# Antibody replacements at the surface of a Mirini globin

The antibody covers a mostly helical surface of a globin domain-containing protein from Mirini, where exposed hydrophobic side chains lie among acidic and basic ones and a loop joins two of the contacted helices.

Target: MTAIRRVSKKSFPAYRSLEDDEIKLIKKTWDLVKENDYRFIDILRHEMLCDLQMYELYFNPNKKADICVQELTEFKNHPKNVYSSLNSIVGDLENENVIVEQMIEIGKRHGRLGISRKHISFMTSNIYQAVECTIGPCMFDRLVEQSWDKFLTSFNDVVGVTAMKNNCKHGLC

Starting antibody Fv: VH: EVKLEESGGGLVQPGGSMKLSCAASGFEFNLHSMDWVRQSPEKGLEWVAEIRSFFRRYATNYAESVKGRFTISRDDSRSVVYLQMNNLKPEDTGIYYCTGDYDEYWGQGTTLTVSS VL: DIVLTQSPASLAVSLGQRATISCRASESIFNLIYDTLNWFQQKAGQPPKFLIYAASKLQSGVPARFSGSGSGTDFSLIIHPVEEDDTAVYFCQQDRKRSPTFGGGTKLEIK

Predicted structure:
């Protein structure tokens, strides 16, 4: 008996299983993002610069006054890391167990940094904006938006619940 | 069971103001776009306004016929969507429906009459 | 704005027969892999009820005697076999470009 198989078959409660047509739409729209990945990465970078206060904890956890977060290499590279993570997850959308495990790992990392569920929701909102702005509102009709909303809500909830369970603020680290 | 319940309609004179409310239950309200759609004998069904979810930064959209006069808003903690209507015209007369999840869910409607 | 023209404005159909309602868009409403055309049913004194999305996909709980067809600019709602409970006004709607518009409606009566 494998623990992974039993956990995988029961699915994570916060994850909303995608229908085949929803997977197809997400992959098709993600293909459009990939054709314009420079634009997606630039939009995320712009959003991070506009919301620098929200990213301060993530990149300057010790609150050192002499650190300029927007000049850190890891800050500048973060949009590419988000893109790579999404590309991996979207590539495996048919494999619910695989993508849920990737989301759990993301959640554990954020929990260890003490990042709140509210902050994770804000960061997920940046992804929502970047996808729509990259492909344009003319492509983001009802079915496309519903598919992405379902997927990213699941992402946000799996990452958020996992981060709460693994948060170092409660002395569990 | 999803429920949407509109209120606040009535009789108002041209140039007047009115505020509609829609109480929502039975679904994850804060995760959904909410709309107002109106219906009249002269114009049929007409989309009026949209307010998007938290993840879309509560972005709003309006039909051209109501831009600058109507304001859609929402209170996620109370699961209510509002429509503030100013400078009302006879053409605004109709039944106003609150809708959710891109018109999958509809309320029963509230009637607005703009007449002298 | 995309104009939707429904025809006929009304029709009367015998119980058990086929009803066909047409909707024509002023421009293509195809997006990626779907036509963004929906159908609604409105019975007297009630709000519209969602029937069909993406031109041909039935909403959960809608009887299989309802079907949708068409692509691009020309679409149809088909009800077969027609039952007494189908007396209503039927509307098409497009939601392309986040600016939804509705057809003028088609009144269906059972003879």
């Amino acid at each position: 008996m494998t623990a992974i198989r039993r956990v995988s078959k029961k699915s994570f409660p916060a994850y909303r299983s995608l229908e085949d047509d929803e997977i197809k739409l997400i992959k098709k729209t993600w293909d459009l993002v990939k054709e314009n990945d420079y634009r997606f990465i630039d939009i995320l970078r712009h959003e991070m610069l506009c919301d620098l206060q929200m990213y301060e904890l993530y990149f300057n956890p010790n609150k050192k006054a002499d650190i300029c977060v927007q000049e850190l290499t890891e800050f500048k590279n973060h949009p590419k890391n988000v893109y790579s993570s999404l590309n991996s997850i979207v590539g495996d959308l048919e494999n619910e167990n695989v993508i849920v495990e990737q989301m759990i790992e993301i959640g554990k990392r954020h929990g260890r940094l003490g990042i709140s569920r509210k902050h994770i929701s804000f960061m997920t909102s940046n992804i929502y904006q970047a996808v729509e702005c990259t492909i344009g509102p003319c492509m983001f009709d009802r079915l496309v938006e519903q598919s992405w909303d379902k997927f990213l809500t699941s992402f946000n909830d799996v990452v958020g619940v996992t981060a709460m369970k693994n948060n170092c603020k409660h002395g569990l680290c | 069971e999803v429920k949407l319940e509109e209120s606040g309609g009535g009789l108002v004179q041209p140039g007047g103001s009115m505020k509609l409310s829609c109480a929502a239950s039975g679904f994850e309200f804060n995760l959904h776009s909410m709309d107002w759609v109106r219906q009249s004998p002269e114009k049929g069904l007409e989309w009026v306004a949209e307010i998007r979810s938290f993840f879309r930064r509560y972005a709003t959209n309006y039909a051209e016929s109501v831009k600058g006069r109507f304001t859609i808003s929402r209170d996620d903690s109370r699961s209510v969507v509002y429509l503030q209507m100013n400078n009302l015209k006879p053409e605004d007369t109709g039944i106003y429906y609150c809708t959710g999840d891109y018109d999958e869910y509809w309320g029963q409607g509230t009637t607005l009459t703009v007449s002298s | 704005d995309i104009v939707l023209t429904q025809s006929p404005a009304s029709l009367a159909v015998s119980l058990g027969q086929r009803a066909t309602i047409s909707c024509r868009a002023s421009e293509s409403i195809f997006n990626l892999i779907y036509d963004t055309l929906n159908w609604f049913q409105q019975k007297a004194g009630q709000p519209p009820k969602f029937l069909i999305y993406a031109a041909s996909k039935l909403q959960s709980g809608v009887p299989a005697r309802f079907s949708g067809s068409g692509s691009g600019t020309d679409f149809s709602l088909i009800i077969h076999p027609v039952e007494e409970d189908d007396t209503a006004v039927y509307f098409c709607q497009q939601d392309r470009k986040r600016s939804p518009t509705f057809g003028g409606g088609t009144k269906l009566e059972i003879k």

All structures here are computed, and every statement about binding rests on a prediction for the interface, with nothing measured. Numbering runs sequentially along each chain. Antibody residues are labelled heavy-chain or light-chain, and unlabelled residues belong to the target. Each variant is built on and compared with the reference, the best design up to that point.

## Heavy-chain F to L at position 55 and D to G at position 101

In CDR-H2, heavy-chain F55 lies against S121, T124, S125, Y128 and N156, while heavy-chain D101 in CDR-H3 hydrogen-bonds to Q146. The modelled interaction gets stronger, and this variant becomes the reference. Leucine keeps a backbone hydrogen bond to S125 and reaches L152 and T153; glycine only grazes Q146. A branched side chain may fit between these helices better, though neither replacement is tested alone.

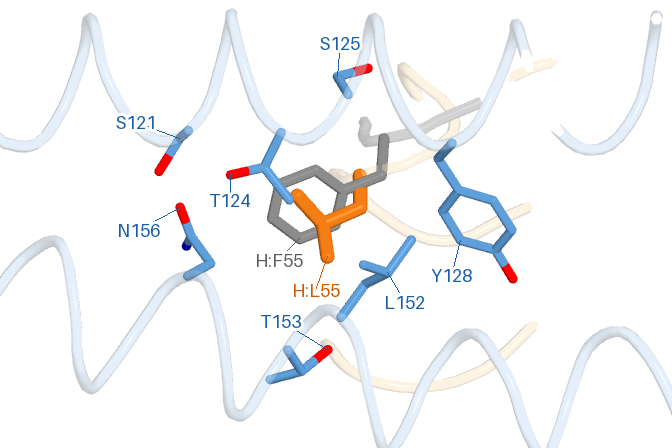
Heavy-chain F to L at position 55 near T124, Y128 and L152, with the old side chain gray, the new one orange and target residues blue. Here and below, any dashes link polar atoms that lie close in one sampled model; the text counts only contacts that most of the models share.

## Heavy-chain L to D at position 55 and G to Y at position 100

Heavy-chain L55 rests on T124, Y128, L152 and T153; heavy-chain G100 in CDR-H3 has no lasting contact. The pair weakens the modelled interaction. Aspartate retains only the backbone bond to S125, tyrosine finds no partner, and the antibody shifts. A short, charged side chain probably suits this partly hydrophobic patch poorly.

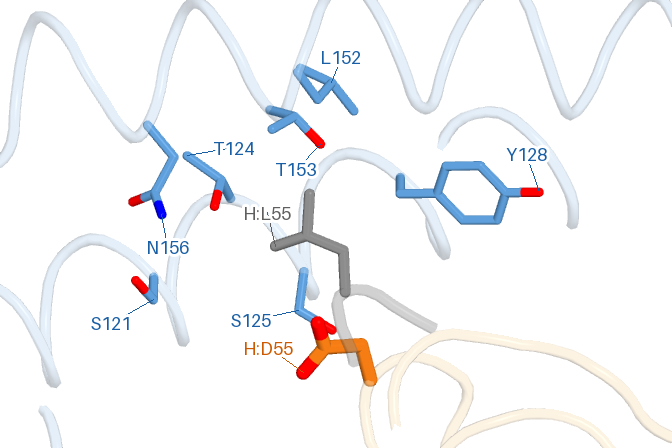
Heavy-chain L to D at position 55 near S125, Y128 and L152.

## Heavy-chain G to T at position 100 and light-chain Y to W at position 53

Heavy-chain G100 is free of steady contacts, and light-chain Y53, a framework residue, touches L143. The modelled interaction is essentially unchanged, so the reference stays. Threonine reaches I4 and tryptophan adds M1 and D21, but losses elsewhere, including the light-chain K57 salt bridge to D21, may cancel these gains.

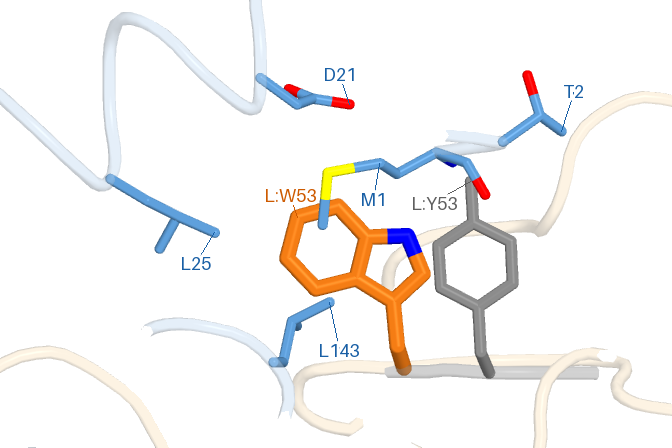
Light-chain Y to W at position 53 near M1, D21 and L143.

## Heavy-chain L to E at position 55 and R to M at position 56

Next to heavy-chain L55 and its patch, heavy-chain R56 lies on Y128 and forms salt bridges with E132 and E145. Here the modelled interaction gets much weaker, and the antibody cannot be placed reliably. Removing a positive charge and adding a negative one beside two target glutamates is a likely cause.

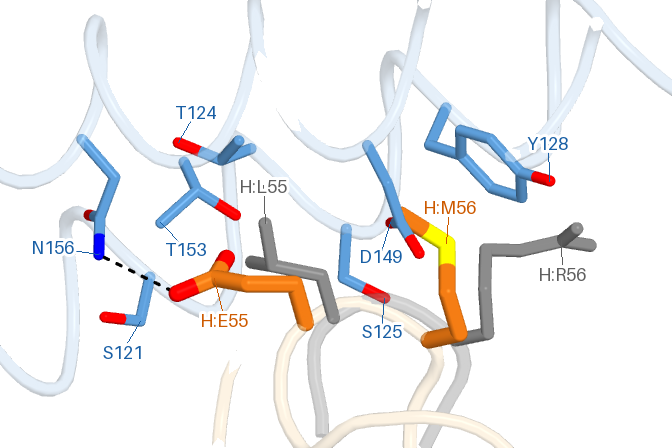
Heavy-chain L to E at position 55 and R to M at position 56 near Y128 and D149.

## Heavy-chain R to F at position 52 and R to L at position 56, light-chain R to F at position 96

Both CDR-H2 arginines pair with E132 and E145, and light-chain R96 in CDR-L3 hydrogen-bonds to the C138 backbone. A far weaker modelled interaction results, with no dependable arrangement of the complex. Hydrophobic side chains presumably leave the two glutamates uncompensated.

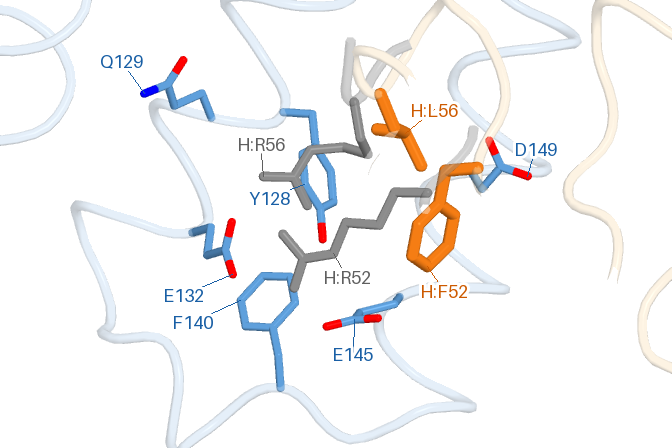
Heavy-chain R to F at position 52 and R to L at position 56 near E132 and E145.

## Heavy-chain Y to W at position 105 and light-chain N to T at position 31

Heavy-chain Y105 in CDR-H3 makes no steady contact, whereas light-chain N31 in CDR-L1 hydrogen-bonds to D141. The modelled interaction weakens. Tryptophan gains nothing, and threonine merely brushes C138, M139 and D141, perhaps being too short to preserve the bond.

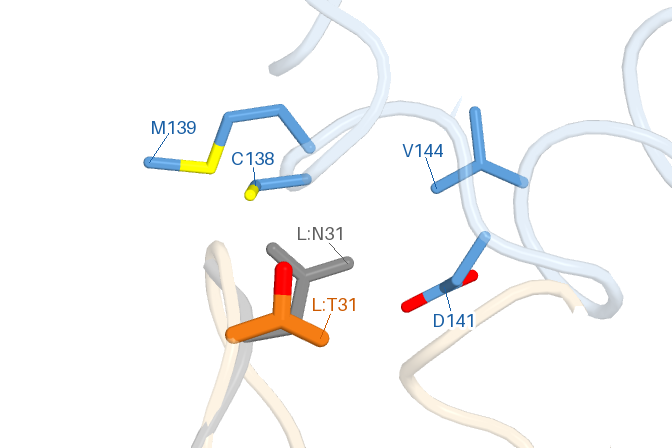
Light-chain N to T at position 31 near C138, M139 and D141.

## Heavy-chain G to E at position 26 and L to Q at position 55

Heavy-chain G26 in CDR-H1 has no regular partner; heavy-chain L55 covers the patch around Y128 and L152. This variant has a weaker modelled interaction. Glutamate stays unengaged, and glutamine hydrogen-bonds to T153 but loses leucine's packing, apparently a poor exchange.

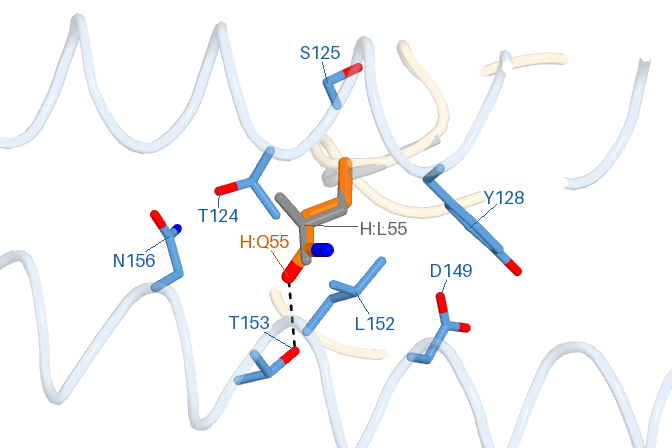
Heavy-chain L to Q at position 55 near Y128, L152 and T153.

## Heavy-chain L to S at position 55, light-chain Y to I at position 34 and R to V at position 96

Besides heavy-chain L55, this changes light-chain Y34, which contacts L25, L143 and V144 from CDR-L1, and light-chain R96, which bonds to C138. The modelled interaction weakens sharply, leaving the antibody's position uncertain. Smaller side chains may strip packing from two hydrophobic patches at once.

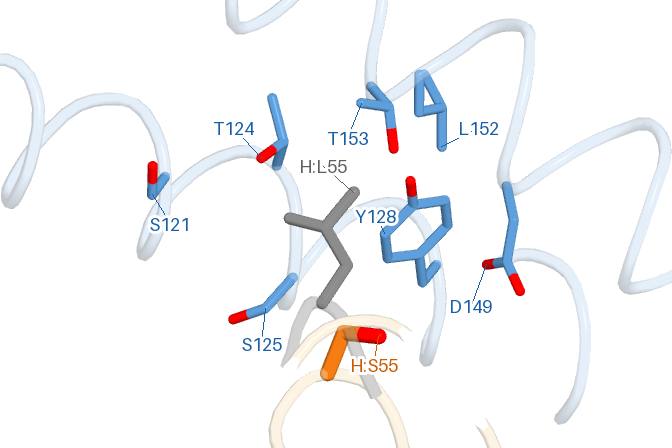
Heavy-chain L to S at position 55 near T124, Y128 and L152.

## Heavy-chain F to N at position 54 and L to R at position 55

Heavy-chain F54 only skims S121 and N156, beside the well-packed heavy-chain L55. With both replaced, the modelled interaction is weaker. Asparagine holds no contact, while arginine pairs with D149 and bonds to T153. Lost packing on T124 and L152, and by heavy-chain R57 on F122, may outweigh those bonds.

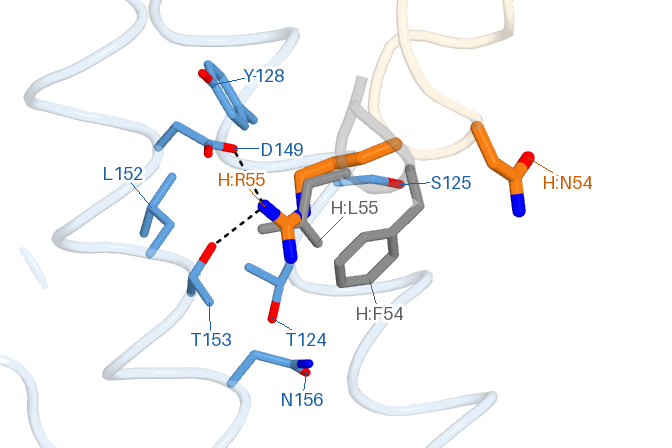
Heavy-chain F to N at position 54 and L to R at position 55 near D149 and T153.

## Heavy-chain L to F at position 55 and R to G at position 56

Both old residues touch Y128, and heavy-chain R56 also bridges E132 and E145. The modelled interaction loses strength. Phenylalanine packs broadly, but glycine cannot form salt bridges and heavy-chain R57 leaves F122. Extra hydrophobic contact seems not to make up for the missing charge.

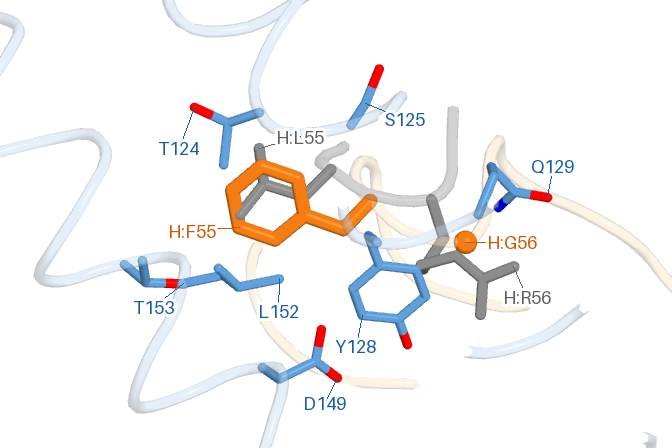
Heavy-chain L to F at position 55 and R to G at position 56 near Y128 and Q129.

## Heavy-chain G to V at position 101 and light-chain D to K at position 95

Heavy-chain G101 grazes Q146, and light-chain D95 in CDR-L3 lies against R142. The outcome is a weaker modelled interaction. Valine makes no steady contact, lysine brings positive charge close to R142, and heavy-chain D103 loses its salt bridge to that arginine. Repulsion is a plausible contributor.

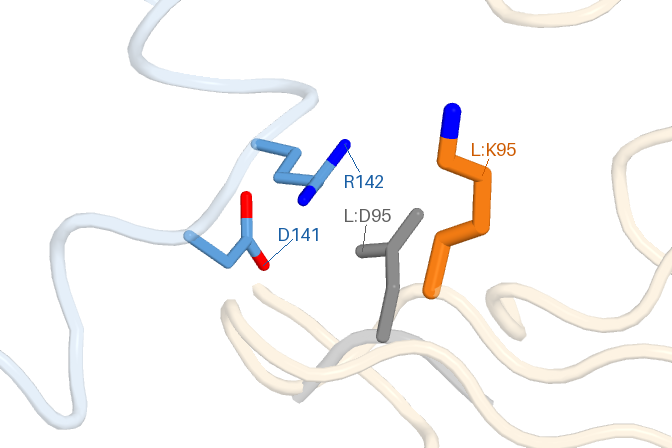
Light-chain D to K at position 95 near D141 and R142.

## Heavy-chain L to Y at position 55 and G to D at position 101, light-chain D to S at position 95

The old residues sit at the Y128 patch, Q146 and R142, respectively. Together the replacements make the modelled interaction weaker. Aspartate bonds to Q146 again and serine still touches R142. Tyrosine bonds to N156 but misses L152 and T153, much like the starting phenylalanine, which may be the drawback.

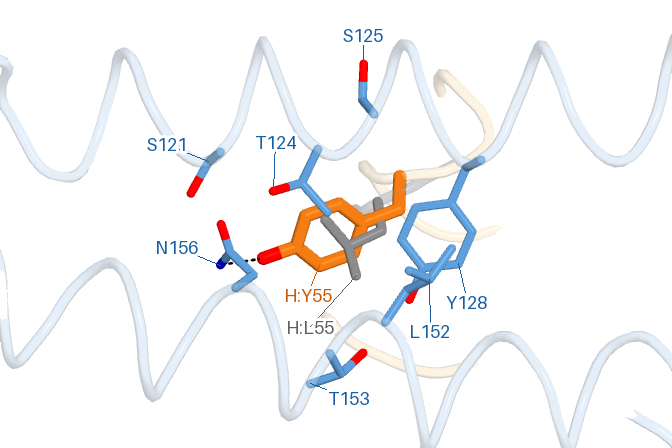
Heavy-chain L to Y at position 55 near S121, Y128 and N156.

## Heavy-chain L to F at position 31 and F to I at position 54, light-chain R to G at position 96

Heavy-chain L31 in CDR-H1 touches T153, heavy-chain F54 is peripheral, and light-chain R96 bonds to C138. The modelled interaction gets weaker. Phenylalanine keeps T153 without adding partners, and isoleucine hardly reaches S125. Glycine gives up the C138 bond, possibly loosening the hold on the target loop.

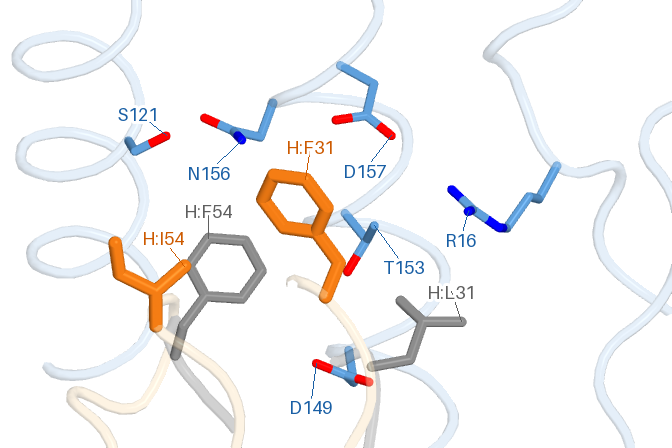
Heavy-chain L to F at position 31 and F to I at position 54 near S121 and T153.

## Heavy-chain H to L at position 32 and R to Y at position 56, light-chain Y to F at position 53

Heavy-chain H32 in CDR-H1 lacks a steady partner, heavy-chain R56 bridges E132 and E145, and light-chain Y53 contacts L143. The modelled interaction is far weaker, and no trustworthy placement emerges. Loss of the arginine's charge is the likeliest explanation, although it is not isolated.

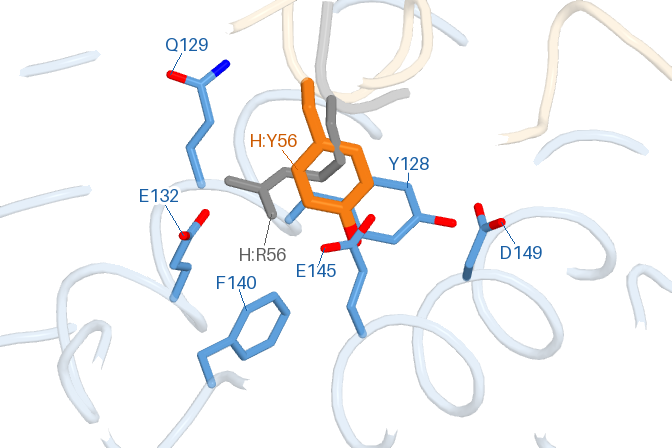
Heavy-chain R to Y at position 56 near Y128, E132 and E145.

## Heavy-chain E to Y at position 104, light-chain N to T at position 31 and R to D at position 96

Heavy-chain E104 in CDR-H3 has no lasting contact; light-chain N31 and R96 bond to D141 and C138, respectively. These replacements weaken the modelled interaction. Tyrosine takes over from heavy-chain Y102 against R142, while both light-chain hydrogen bonds disappear, again suggesting that the target loop needs polar anchors.

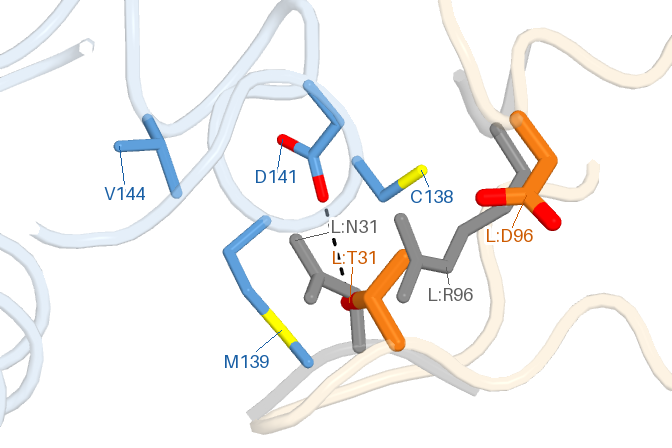
Light-chain N to T at position 31 and R to D at position 96 near C138 and D141.

## Heavy-chain R to K at position 52 and light-chain T to N at position 36

Heavy-chain R52 pairs with E132 and E145, and light-chain T36 in CDR-L1 rests against D141. The modelled interaction strengthens, making this the new reference. Lysine keeps only the E145 salt bridge, asparagine hydrogen-bonds to D141, and light-chain D95 gains a salt bridge to R142. Retained positive charge together with a firmer hold on the loop may explain the gain.

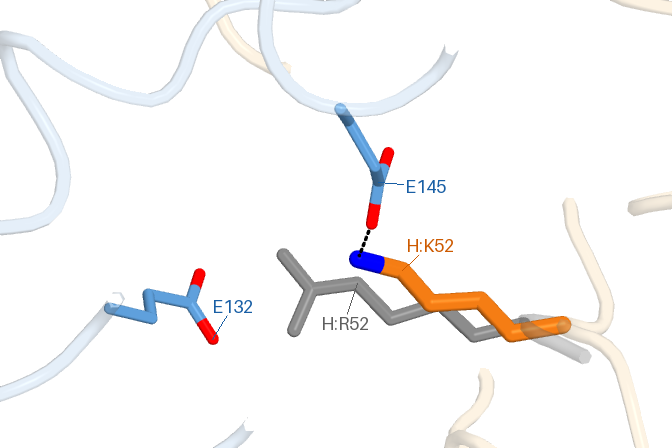
Heavy-chain R to K at position 52 near E132 and E145.

## Heavy-chain L to K at position 31 and S to L at position 33, light-chain D to G at position 95

Heavy-chain L31 touches T153, heavy-chain S33 in CDR-H1 has no steady contact, and light-chain D95 pairs with R142. A stronger modelled interaction follows, and all three replacements are kept. Lysine retains T153 and forms a salt bridge with D157, despite nearby R16 and R117. Leucine lightly touches R142 and E145, and glycine makes a backbone-to-backbone hydrogen bond with R142. The new bonds may outweigh the lost salt bridges, but the contributions cannot be separated.

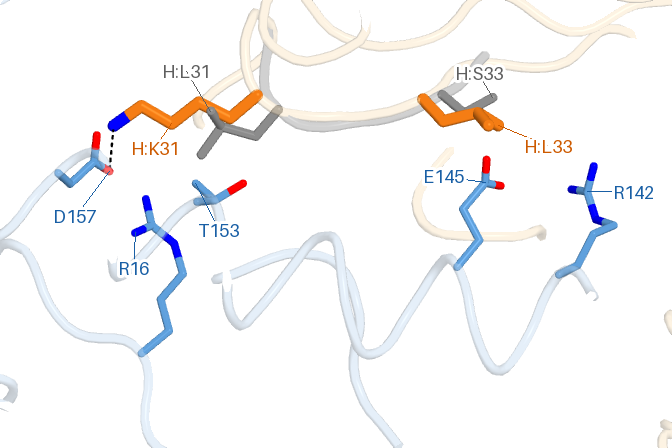
Heavy-chain L to K at position 31 and S to L at position 33 near R142, T153 and D157.

## The resulting design

This last variant is the best overall, with a confidently predicted interface and a much stronger modelled interaction than the starting antibody. It carries the replacements that give heavy-chain K31, L33, K52, L55 and G101 and light-chain N36 and G95.

Final antibody Fv: VH: EVKLEESGGGLVQPGGSMKLSCAASGFEFNKHLMDWVRQSPEKGLEWVAEIKSFLRRYATNYAESVKGRFTISRDDSRSVVYLQMNNLKPEDTGIYYCTGGYDEYWGQGTTLTVSS VL: DIVLTQSPASLAVSLGQRATISCRASESIFNLIYDNLNWFQQKAGQPPKFLIYAASKLQSGVPARFSGSGSGTDFSLIIHPVEEDDTAVYFCQQGRKRSPTFGGGTKLEIK

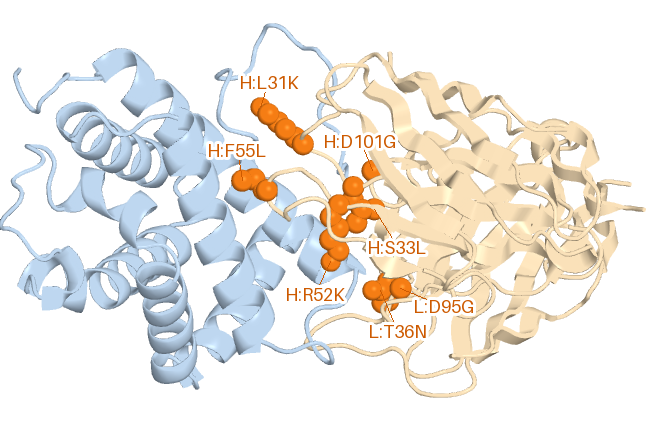
The final complex, with the target pale blue, the antibody pale orange and side chains that differ from the start as orange spheres.

## What this target wants from a binder

The predictions favor positive charge facing E132 and E145, supplied by arginine at heavy-chain position 56 and lysine or arginine at 52. Beside it, they favor leucine at heavy-chain position 55, against the helices bearing T124 and T153. Lysine at heavy-chain position 31 can reach D157.

On the target loop, the favored designs offer hydrogen bonds: light-chain N31 and N36 to D141, light-chain R96 to C138, and the light-chain G95 backbone to R142. Light-chain I33 and Y34 supply hydrophobic cover around L25 and L143, while heavy-chain Y102 contacts R142, E145 and Q146.

The predictions disfavor neutral residues at heavy-chain position 56, polar or charged ones at 55, lysine at light-chain position 95, and loss of the loop's hydrogen bonds. Because every variant combines replacements, each of these preferences is an inference from the overall pattern.